Scientist: The target is an ASCH domain-containing protein from Streptomyces, possibly just one domain of it, and the binder is a nanobody, numbered sequentially along its chain.

Target sequence: MKALTVHQPWADAIAYGGKRIENRSWTPPAAAVGSTILIHAGKTFDPTARFVITDWKALDNWPDARGAIIATAVLAGHHRADGCCAPWGDARGHHWQLTDVQPLTEPVPCRGAQRLWTPGVAVQAIRTA

Starting nanobody: QVQLVESGGGLVQAGGSLRLSCGASGTLSSINLMGWYRQASGKQRELVASIFSNGNPGYADSVKGRFTISRDNAKNTVYLQMNSLKPEDTAVYYCKATIYSDSGKKQYWGQGTQVTVSS

Backbone model:
């Protein structure tokens, strides 16, 4: 199972805030489309969130986990950005469409990596519970 | 590390006004939420008003239309203008700052300032 590392607060926005469009400069491998992926919250906070997130009560309540897997999602598809998918979609690049987002009961600490990456053995235990 | 210093509390008659100030010292990120909580004797601390670093405010229903929060980002100071004060507004008012950065979400509290509204 592949993981995708996402900066905060966007990782929490996916897990708890209804964000279903993820912005990337690259498209996913064809084999990943339709598959379940892990949402990994990175260590970086993206300050541009101040231009998109308007519900500060929600943001203040989100856990802000860092360096951890926090949710699963289905990568349902992708398309080139074309002024679509407000408020989550950027004007440029590619929009990855996420469905069936399920927050984990507890975050699973692990290092992130670039692109779609394969987590170590510790994360595989989530699937057996 | 951040220190918060409140001022402007005091005793006021019902229907009167007070203005609270909270100055933040230390290093703030460009992304922060500052605001006011209050705690009346024997009650839980509750949100009164908050304002994000971009200027977007939020209010508790009990104070909408009477209280106004504002901020001066150059001075890292937030203000709470409290009008049409009622005895039920009597509480210790605490400034809170939540700061978001690569170091995580960090929260800081002031020491509180007493507001007393007499009938």
């Amino acid at each position: 199972m592949k993981a995708l590392t996402v900066h905060q607060p966007w990782a929490d926005a996916i897990a708890y805030g209804g964000k279903r469009i993820e912005n990337r400069s690259w498209t996913p491998p064809a084999a990943a489309v339709g598959s379940t992926i892990l949402i990994h919250a990175g260590k970086t906070f993206d300050p541009t969130a101040r231009f998109v997130i308007t519900d500060w009560k929600a943001l203040d309540n989100w856990p802000d986990a860092r360096g951890a897997i926090i949710a699963t999602a289905v990568l349902a598809g992708h398309h080139r950005a074309d002024g679509c998918c407000a408020p989550w979609g950027d004007a440029r690049g590619h929009h990855w469409q996420l469905t069936d987002v399920q927050p984990l009961t507890e975050p699973v600490p692990c290092r992130g990596a670039q692109r779609l990456w394969t987590p170590g053995v510790a994360v595989q235990a989530i699937r057996t519970a | 590390q951040v220190q918060l210093v409140e001022s402007g509390g005091g005793l006021v008659q019902a229907g009167g006004s007070l203005r609270l100030s909270c100055g933040a010292s230390g290093t703030l990120s460009s992304i922060n939420l500052m605001g006011w909580y209050r705690q009346a004797s024997g009650k839980q601390r509750e949100l009164v008003a908050s304002i994000f670093s971009n200027g977007n405010p939020g209010y508790a229903d009990s104070v909408k239309g009477r209280f106004t929060i504002s901020r001066d980002n150059a001075k890292n100071t937030v203000y709470l203008q409290m009008n049409s004060l009622k005895p039920e507004d009597t509480a210790v008012y605490y400034c809170k700052a939540t700061i978001y950065s690569d170091s995580g979400k960090k929260q800081y509290w002031g020491q509180g300032t007493q507001v007393t509204v007499s009938s």

What is the site like?

Colleague: It spans the target's helices and loops. F45, P47, W56 and L59 offer hydrophobic surface, among charged residues such as R50, D60, D64 and R66. All structures and outcomes here are computed, not measured.

Scientist: Each round alters the template, our best design so far. What happens with N54Y, Y100S, S101T and K105Y?

Colleague: A large predicted loss. In the template, Y100 lies against target F45 and L59, while K105 hydrogen-bonds to the backbone of target D60, W62 and D64. Serine lacks the ring and tyrosine lacks the amine, but the variant has no reliable pose to confirm either cause.

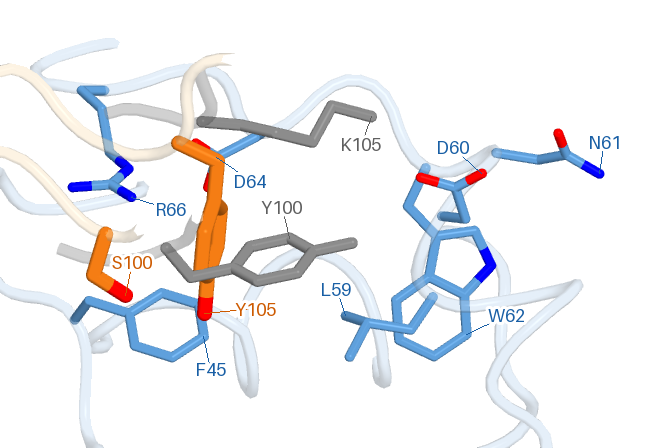
K105Y and Y100S, overlaid on the template's pose near target F45, L59 and D60, with old side chains gray, new ones orange and target residues blue. The close-ups each come from a single predicted structure, whose polar contacts are dashed; the text goes by what most predictions agree on, which may be fewer bonds.

Scientist: And F52P, T98I, S101F and D102G?

Colleague: Far less likely to bind, by the model, which cannot place it confidently. F52 covers target R50, W56 and L59, and T98 hydrogen-bonds to target D60. Proline may distort CDR2, and isoleucine has no hydroxyl for that bond.

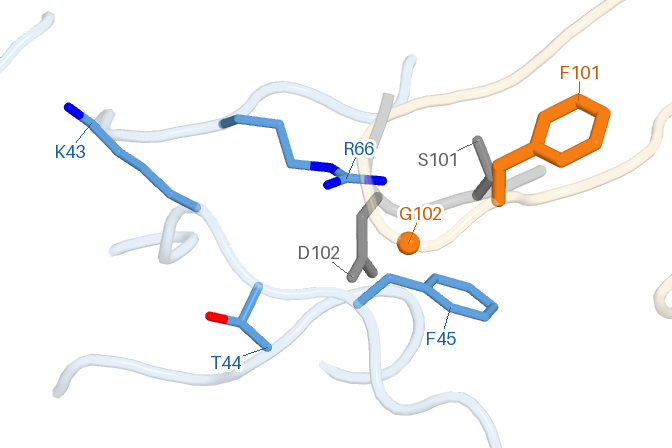
D102G and S101F beside target T44, F45 and R66.

Scientist: What about Y100F with D102G?

Colleague: The predicted loss is large, and the pose is uncertain. The template's D102 rests on target T44 and bonds to the F45 backbone. Glycine may loosen CDR3 there, though Y100's missing hydroxyl could also matter.

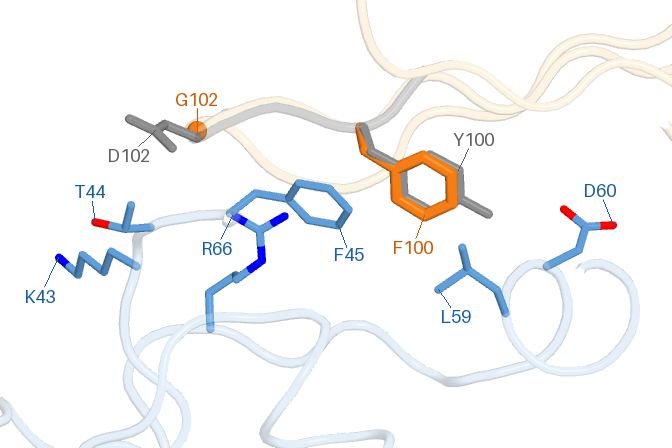
Y100F and D102G near target T44, F45 and L59.

Scientist: How do F52A and S101D fare?

Colleague: They make it less likely to bind, by the model. D101 keeps the backbone bond to target R66, but alanine gives up all of F52's packing. Binder L47 and S50 now meet target W56, apparently without making up for it.

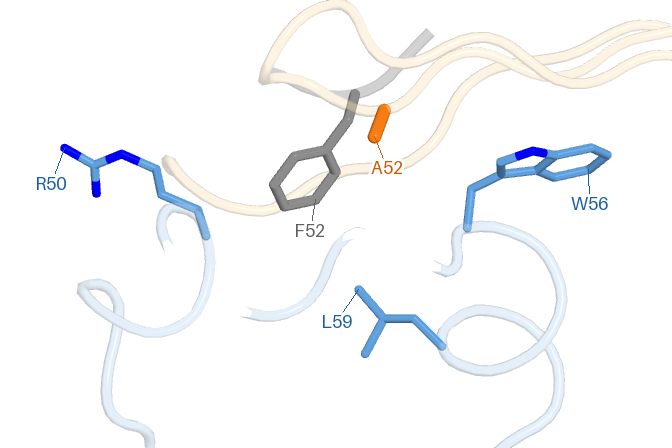
F52A facing target R50, W56 and L59.

Scientist: Suppose we take L33I, F52Y, S101G and K105T?

Colleague: That brings a large predicted loss, with no dependable pose. L33 sits against target W56 and D60, where isoleucine's earlier branching may fit poorly. Threonine is also probably too short for K105's side-chain bonds.

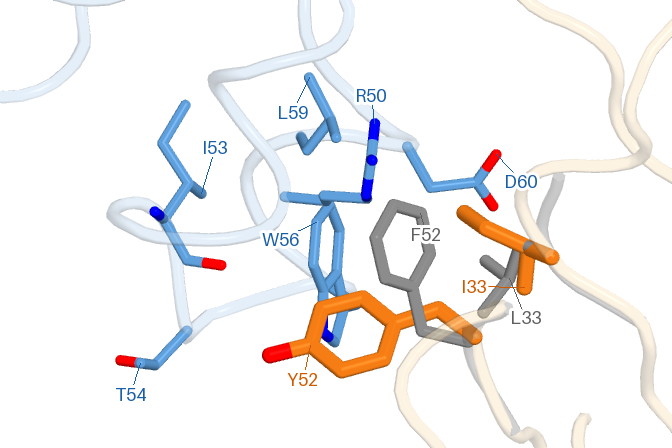
F52Y and L33I, overlaid on the template's pose by target R50, W56 and D60.

Scientist: What comes of L33F, F52L, N54Y and G104S?

Colleague: By the model, binding is much less likely. Three of these reshape the surface facing target R50 and W56, including N54, which bonds to the R50 backbone. The new rings might crowd it, but no pose is firm enough to tell.

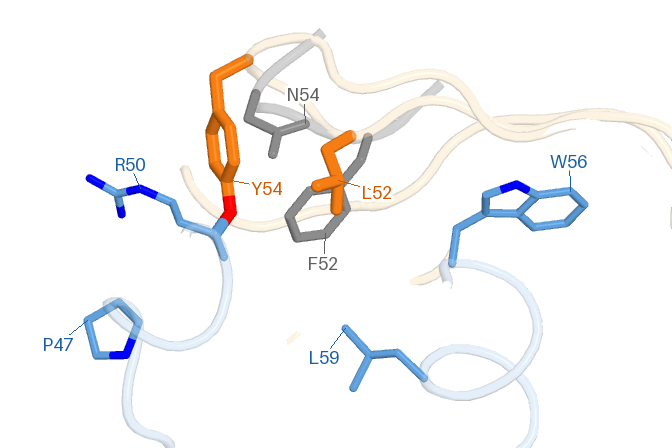
F52L and N54Y near target R50 and W56.

Scientist: And N54V, Y100G, G104W and K105H?

Colleague: A large predicted loss, without a trustworthy pose. Y100's ring and K105's long reach both go, and tryptophan adds bulk where glycine only grazes target D64 and R66. Any of these could be responsible.

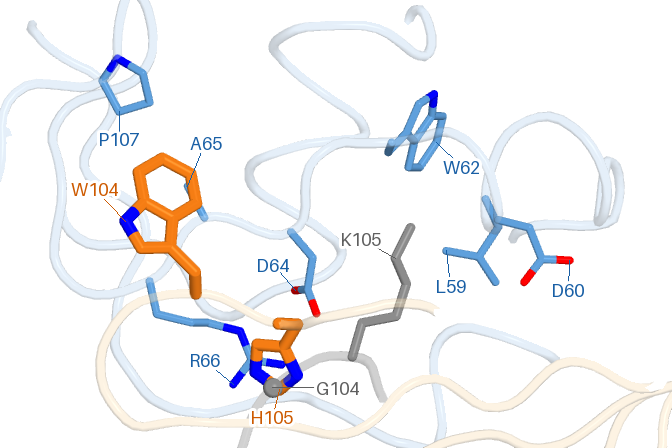
K105H and G104W near target D60, D64 and R66.

Scientist: What do S30D and I31F do?

Colleague: They give a predicted gain and become the template. In CDR1, I31 touches target F45, P47 and R50; F31 keeps those and reaches A49 and L59 too. A broader ring plausibly fills this hydrophobic patch better. D30 only brushes target R50, though its opposite charge could contribute.

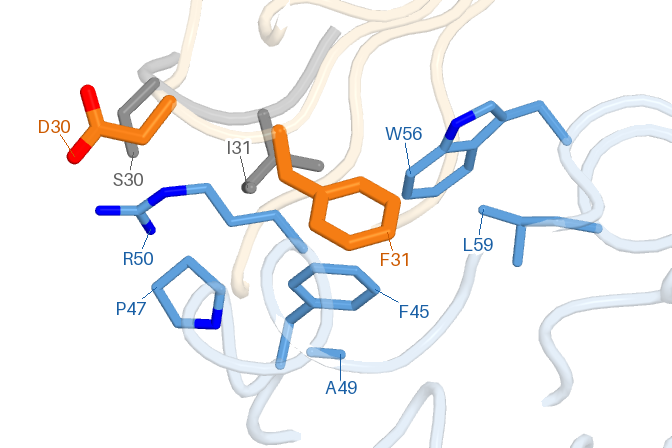
I31F and S30D beside target F45, P47, R50 and L59.

Scientist: From there, D30Q, F52L, N56S and G104D?

Colleague: The variant is far less likely to bind, by the model, and has no settled pose. F52 lies on target R50 and W56, while the other three make only glancing contacts. D104 might repel target D64, but that is conjecture.

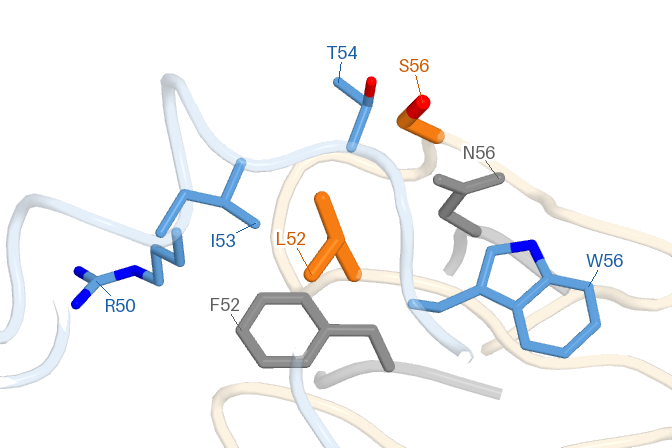
F52L and N56S near target R50, T54 and W56.

Scientist: How about N56S, T98Q, S101M and G104Q?

Colleague: The predicted loss is large, and the placement unclear. Glutamine may be too long to reproduce T98's hydrogen bond to target D60. Replacing G104 might also restrict the shape of CDR3.

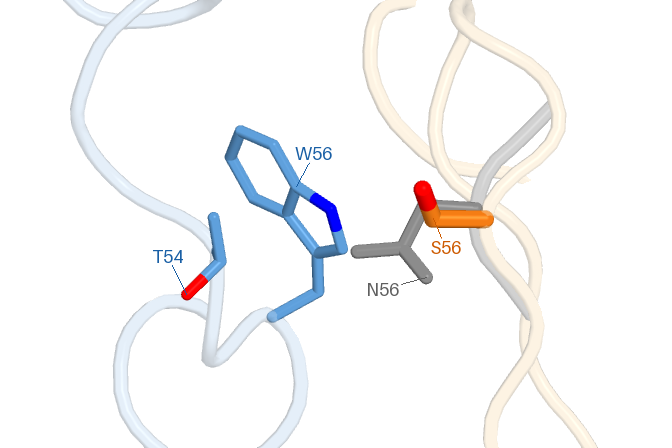
N56S, overlaid on the template's pose beside target T54 and W56.

Scientist: What follows from S50L, F52L, S53N and N54E?

Colleague: This one is more likely to bind, by the model, so all four carry forward. Binder S50 has no lasting contact, whereas L50 nestles against target W56 and D60. L52 retains phenylalanine's partners, so leucine can work there despite appearing in two losses. N53 skims target R50, and E54 forms a salt bridge with it.

Elsewhere, binder D30 and N56 gain backbone bonds to target R50 and W56, respectively. L33 reaches target L59, while F31 leaves A49. The credit belongs to the set.

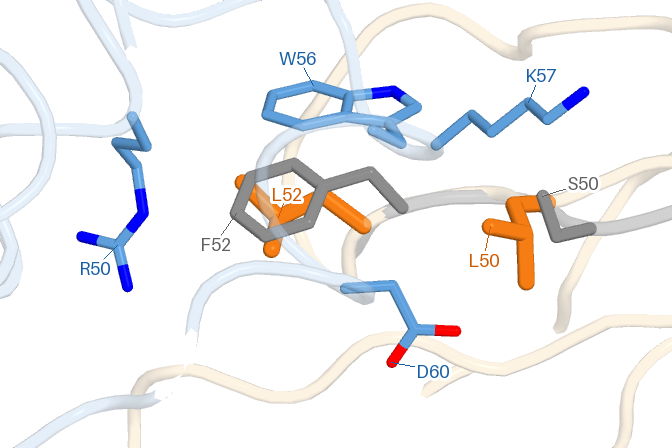
F52L and S50L by target R50, W56 and D60.

Scientist: And Y100W with S101E?

Colleague: A predicted loss. Tryptophan still covers target F45 and L59 and adds D60, but drops the hydrogen bond that Y100 makes to the L59 backbone in this template. E101 keeps the backbone bond to target R66. Some contacts appear elsewhere, but binder D30 loses its bond to R50 and L33 leaves L59, suggesting a shifted fit.

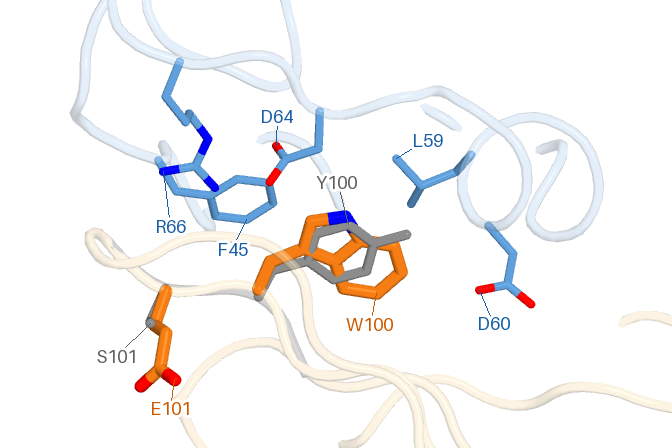
Y100W and S101E near target F45, L59 and R66.

Scientist: What about D30W and F31I?

Colleague: Much less likely to bind, by the model. W30 leans on target P47 instead of making the backbone bond to R50, and I31 falls short of L59. That supports phenylalanine at 31, although position 30 again changes with it.

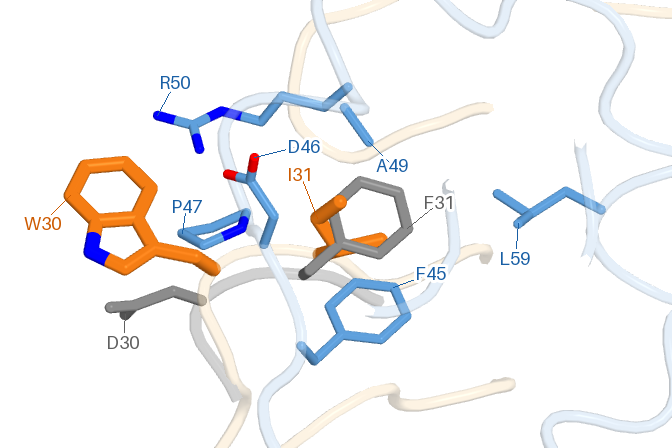
F31I and D30W beside target F45, P47, R50 and L59.

Scientist: How do L33Q, L50F, N53D and Y100K turn out?

Colleague: As a large predicted loss, with no credible pose. L33 and Y100 both cover target L59, so polar replacements probably suit them badly. F50 may also be too bulky for leucine's place against target W56.

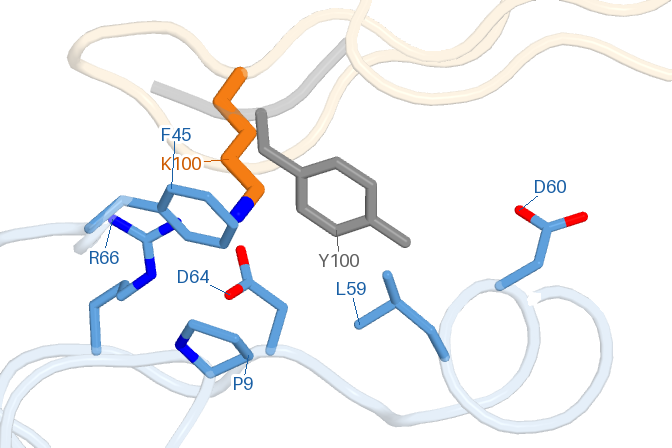
Y100K, overlaid on the template's pose near target F45, L59 and D60.

Scientist: And L28I, L52F, N56T and Y100F?

Colleague: Binding becomes less likely, by the model. F100 keeps its packing but has no hydroxyl for the target's L59 backbone, and T56 loses the backbone bond to target W56. F52 trades target R50 for L59, while position 28 stays out of contact. Binder D30's bond and L33's contact with L59 go too, though F31 regains A49. The missing hydrogen bonds are a plausible cause.

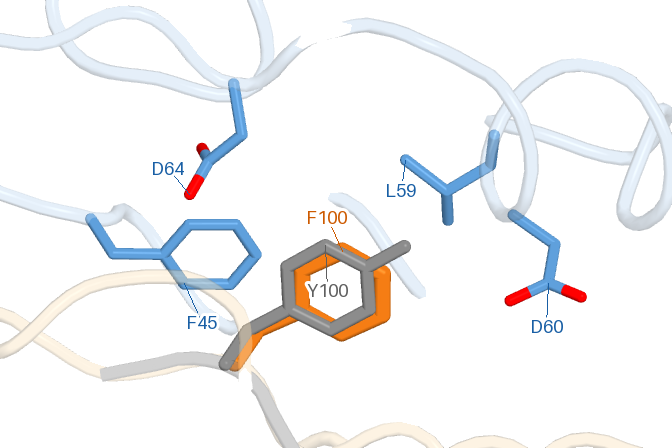
Y100F beside target F45, L59 and D60.

Scientist: What happens with S29G, D30S, E54G and D102N?

Colleague: A predicted gain, making this the template. G29 stays out of contact, S30 preserves the backbone bond to target R50, and N102 keeps aspartate's contacts with target T44 and F45. G54 gives up the salt bridge, yet N53 gains a backbone bond to R50. Glycine may let CDR2 settle, and fewer acidic residues may suit a site bearing D60 and D64, but the contacts don't fully explain the result.

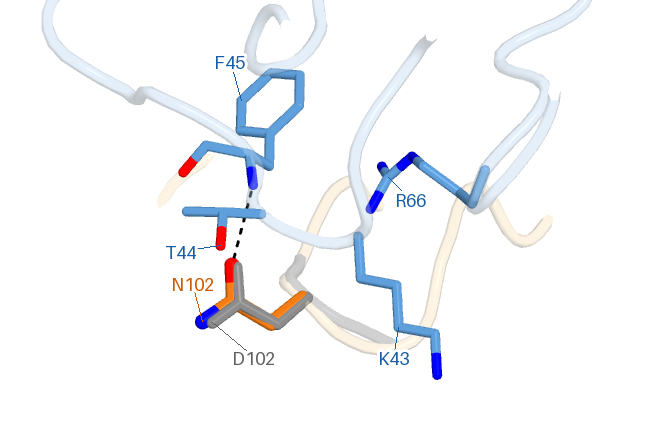
D102N next to target T44 and F45.

Scientist: Which design comes out best overall?

Colleague: That last one, which has a confidently modelled interface and is far more likely to bind than the start, by the model. It carries S29G, I31F, S50L, F52L, S53N, N54G and D102N, with position 30 back to serine.

Final nanobody: QVQLVESGGGLVQAGGSLRLSCGASGTLGSFNLMGWYRQASGKQRELVALILNGGNPGYADSVKGRFTISRDNAKNTVYLQMNSLKPEDTAVYYCKATIYSNSGKKQYWGQGTQVTVSS

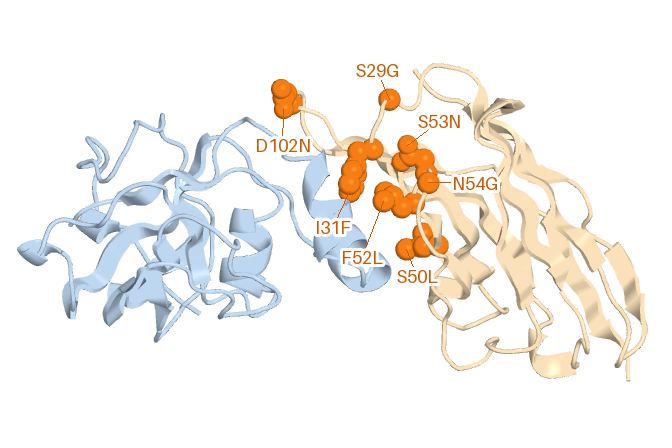
The whole final complex, with the target pale blue, the binder pale orange and side chains differing from the start as orange spheres.

Scientist: So what does this target want from a binder?

Colleague: The predictions favor hydrophobic cover ringed by hydrogen bonds. Binder F31 and Y100 supply aromatic rings for target F45 and L59, with tyrosine's hydroxyl also reaching the L59 backbone. Leucines at 33, 50 and 52 surround target W56.

Target D60 takes a salt bridge from binder K96 and hydrogen bonds from Y37 and T98, while K105 holds the nearby backbone. Modest polar residues at binder 30, 53, 56, 101 and 102 make bonds involving backbone atoms, and a salt bridge to target R50 appears dispensable.

The predictions lean against shrinking 31, cutting 52 down to alanine, putting tryptophan at 30 or glycine at 102, and replacing T98, Y100, G104 or K105. Each warning is an inference, since every substitution comes with others.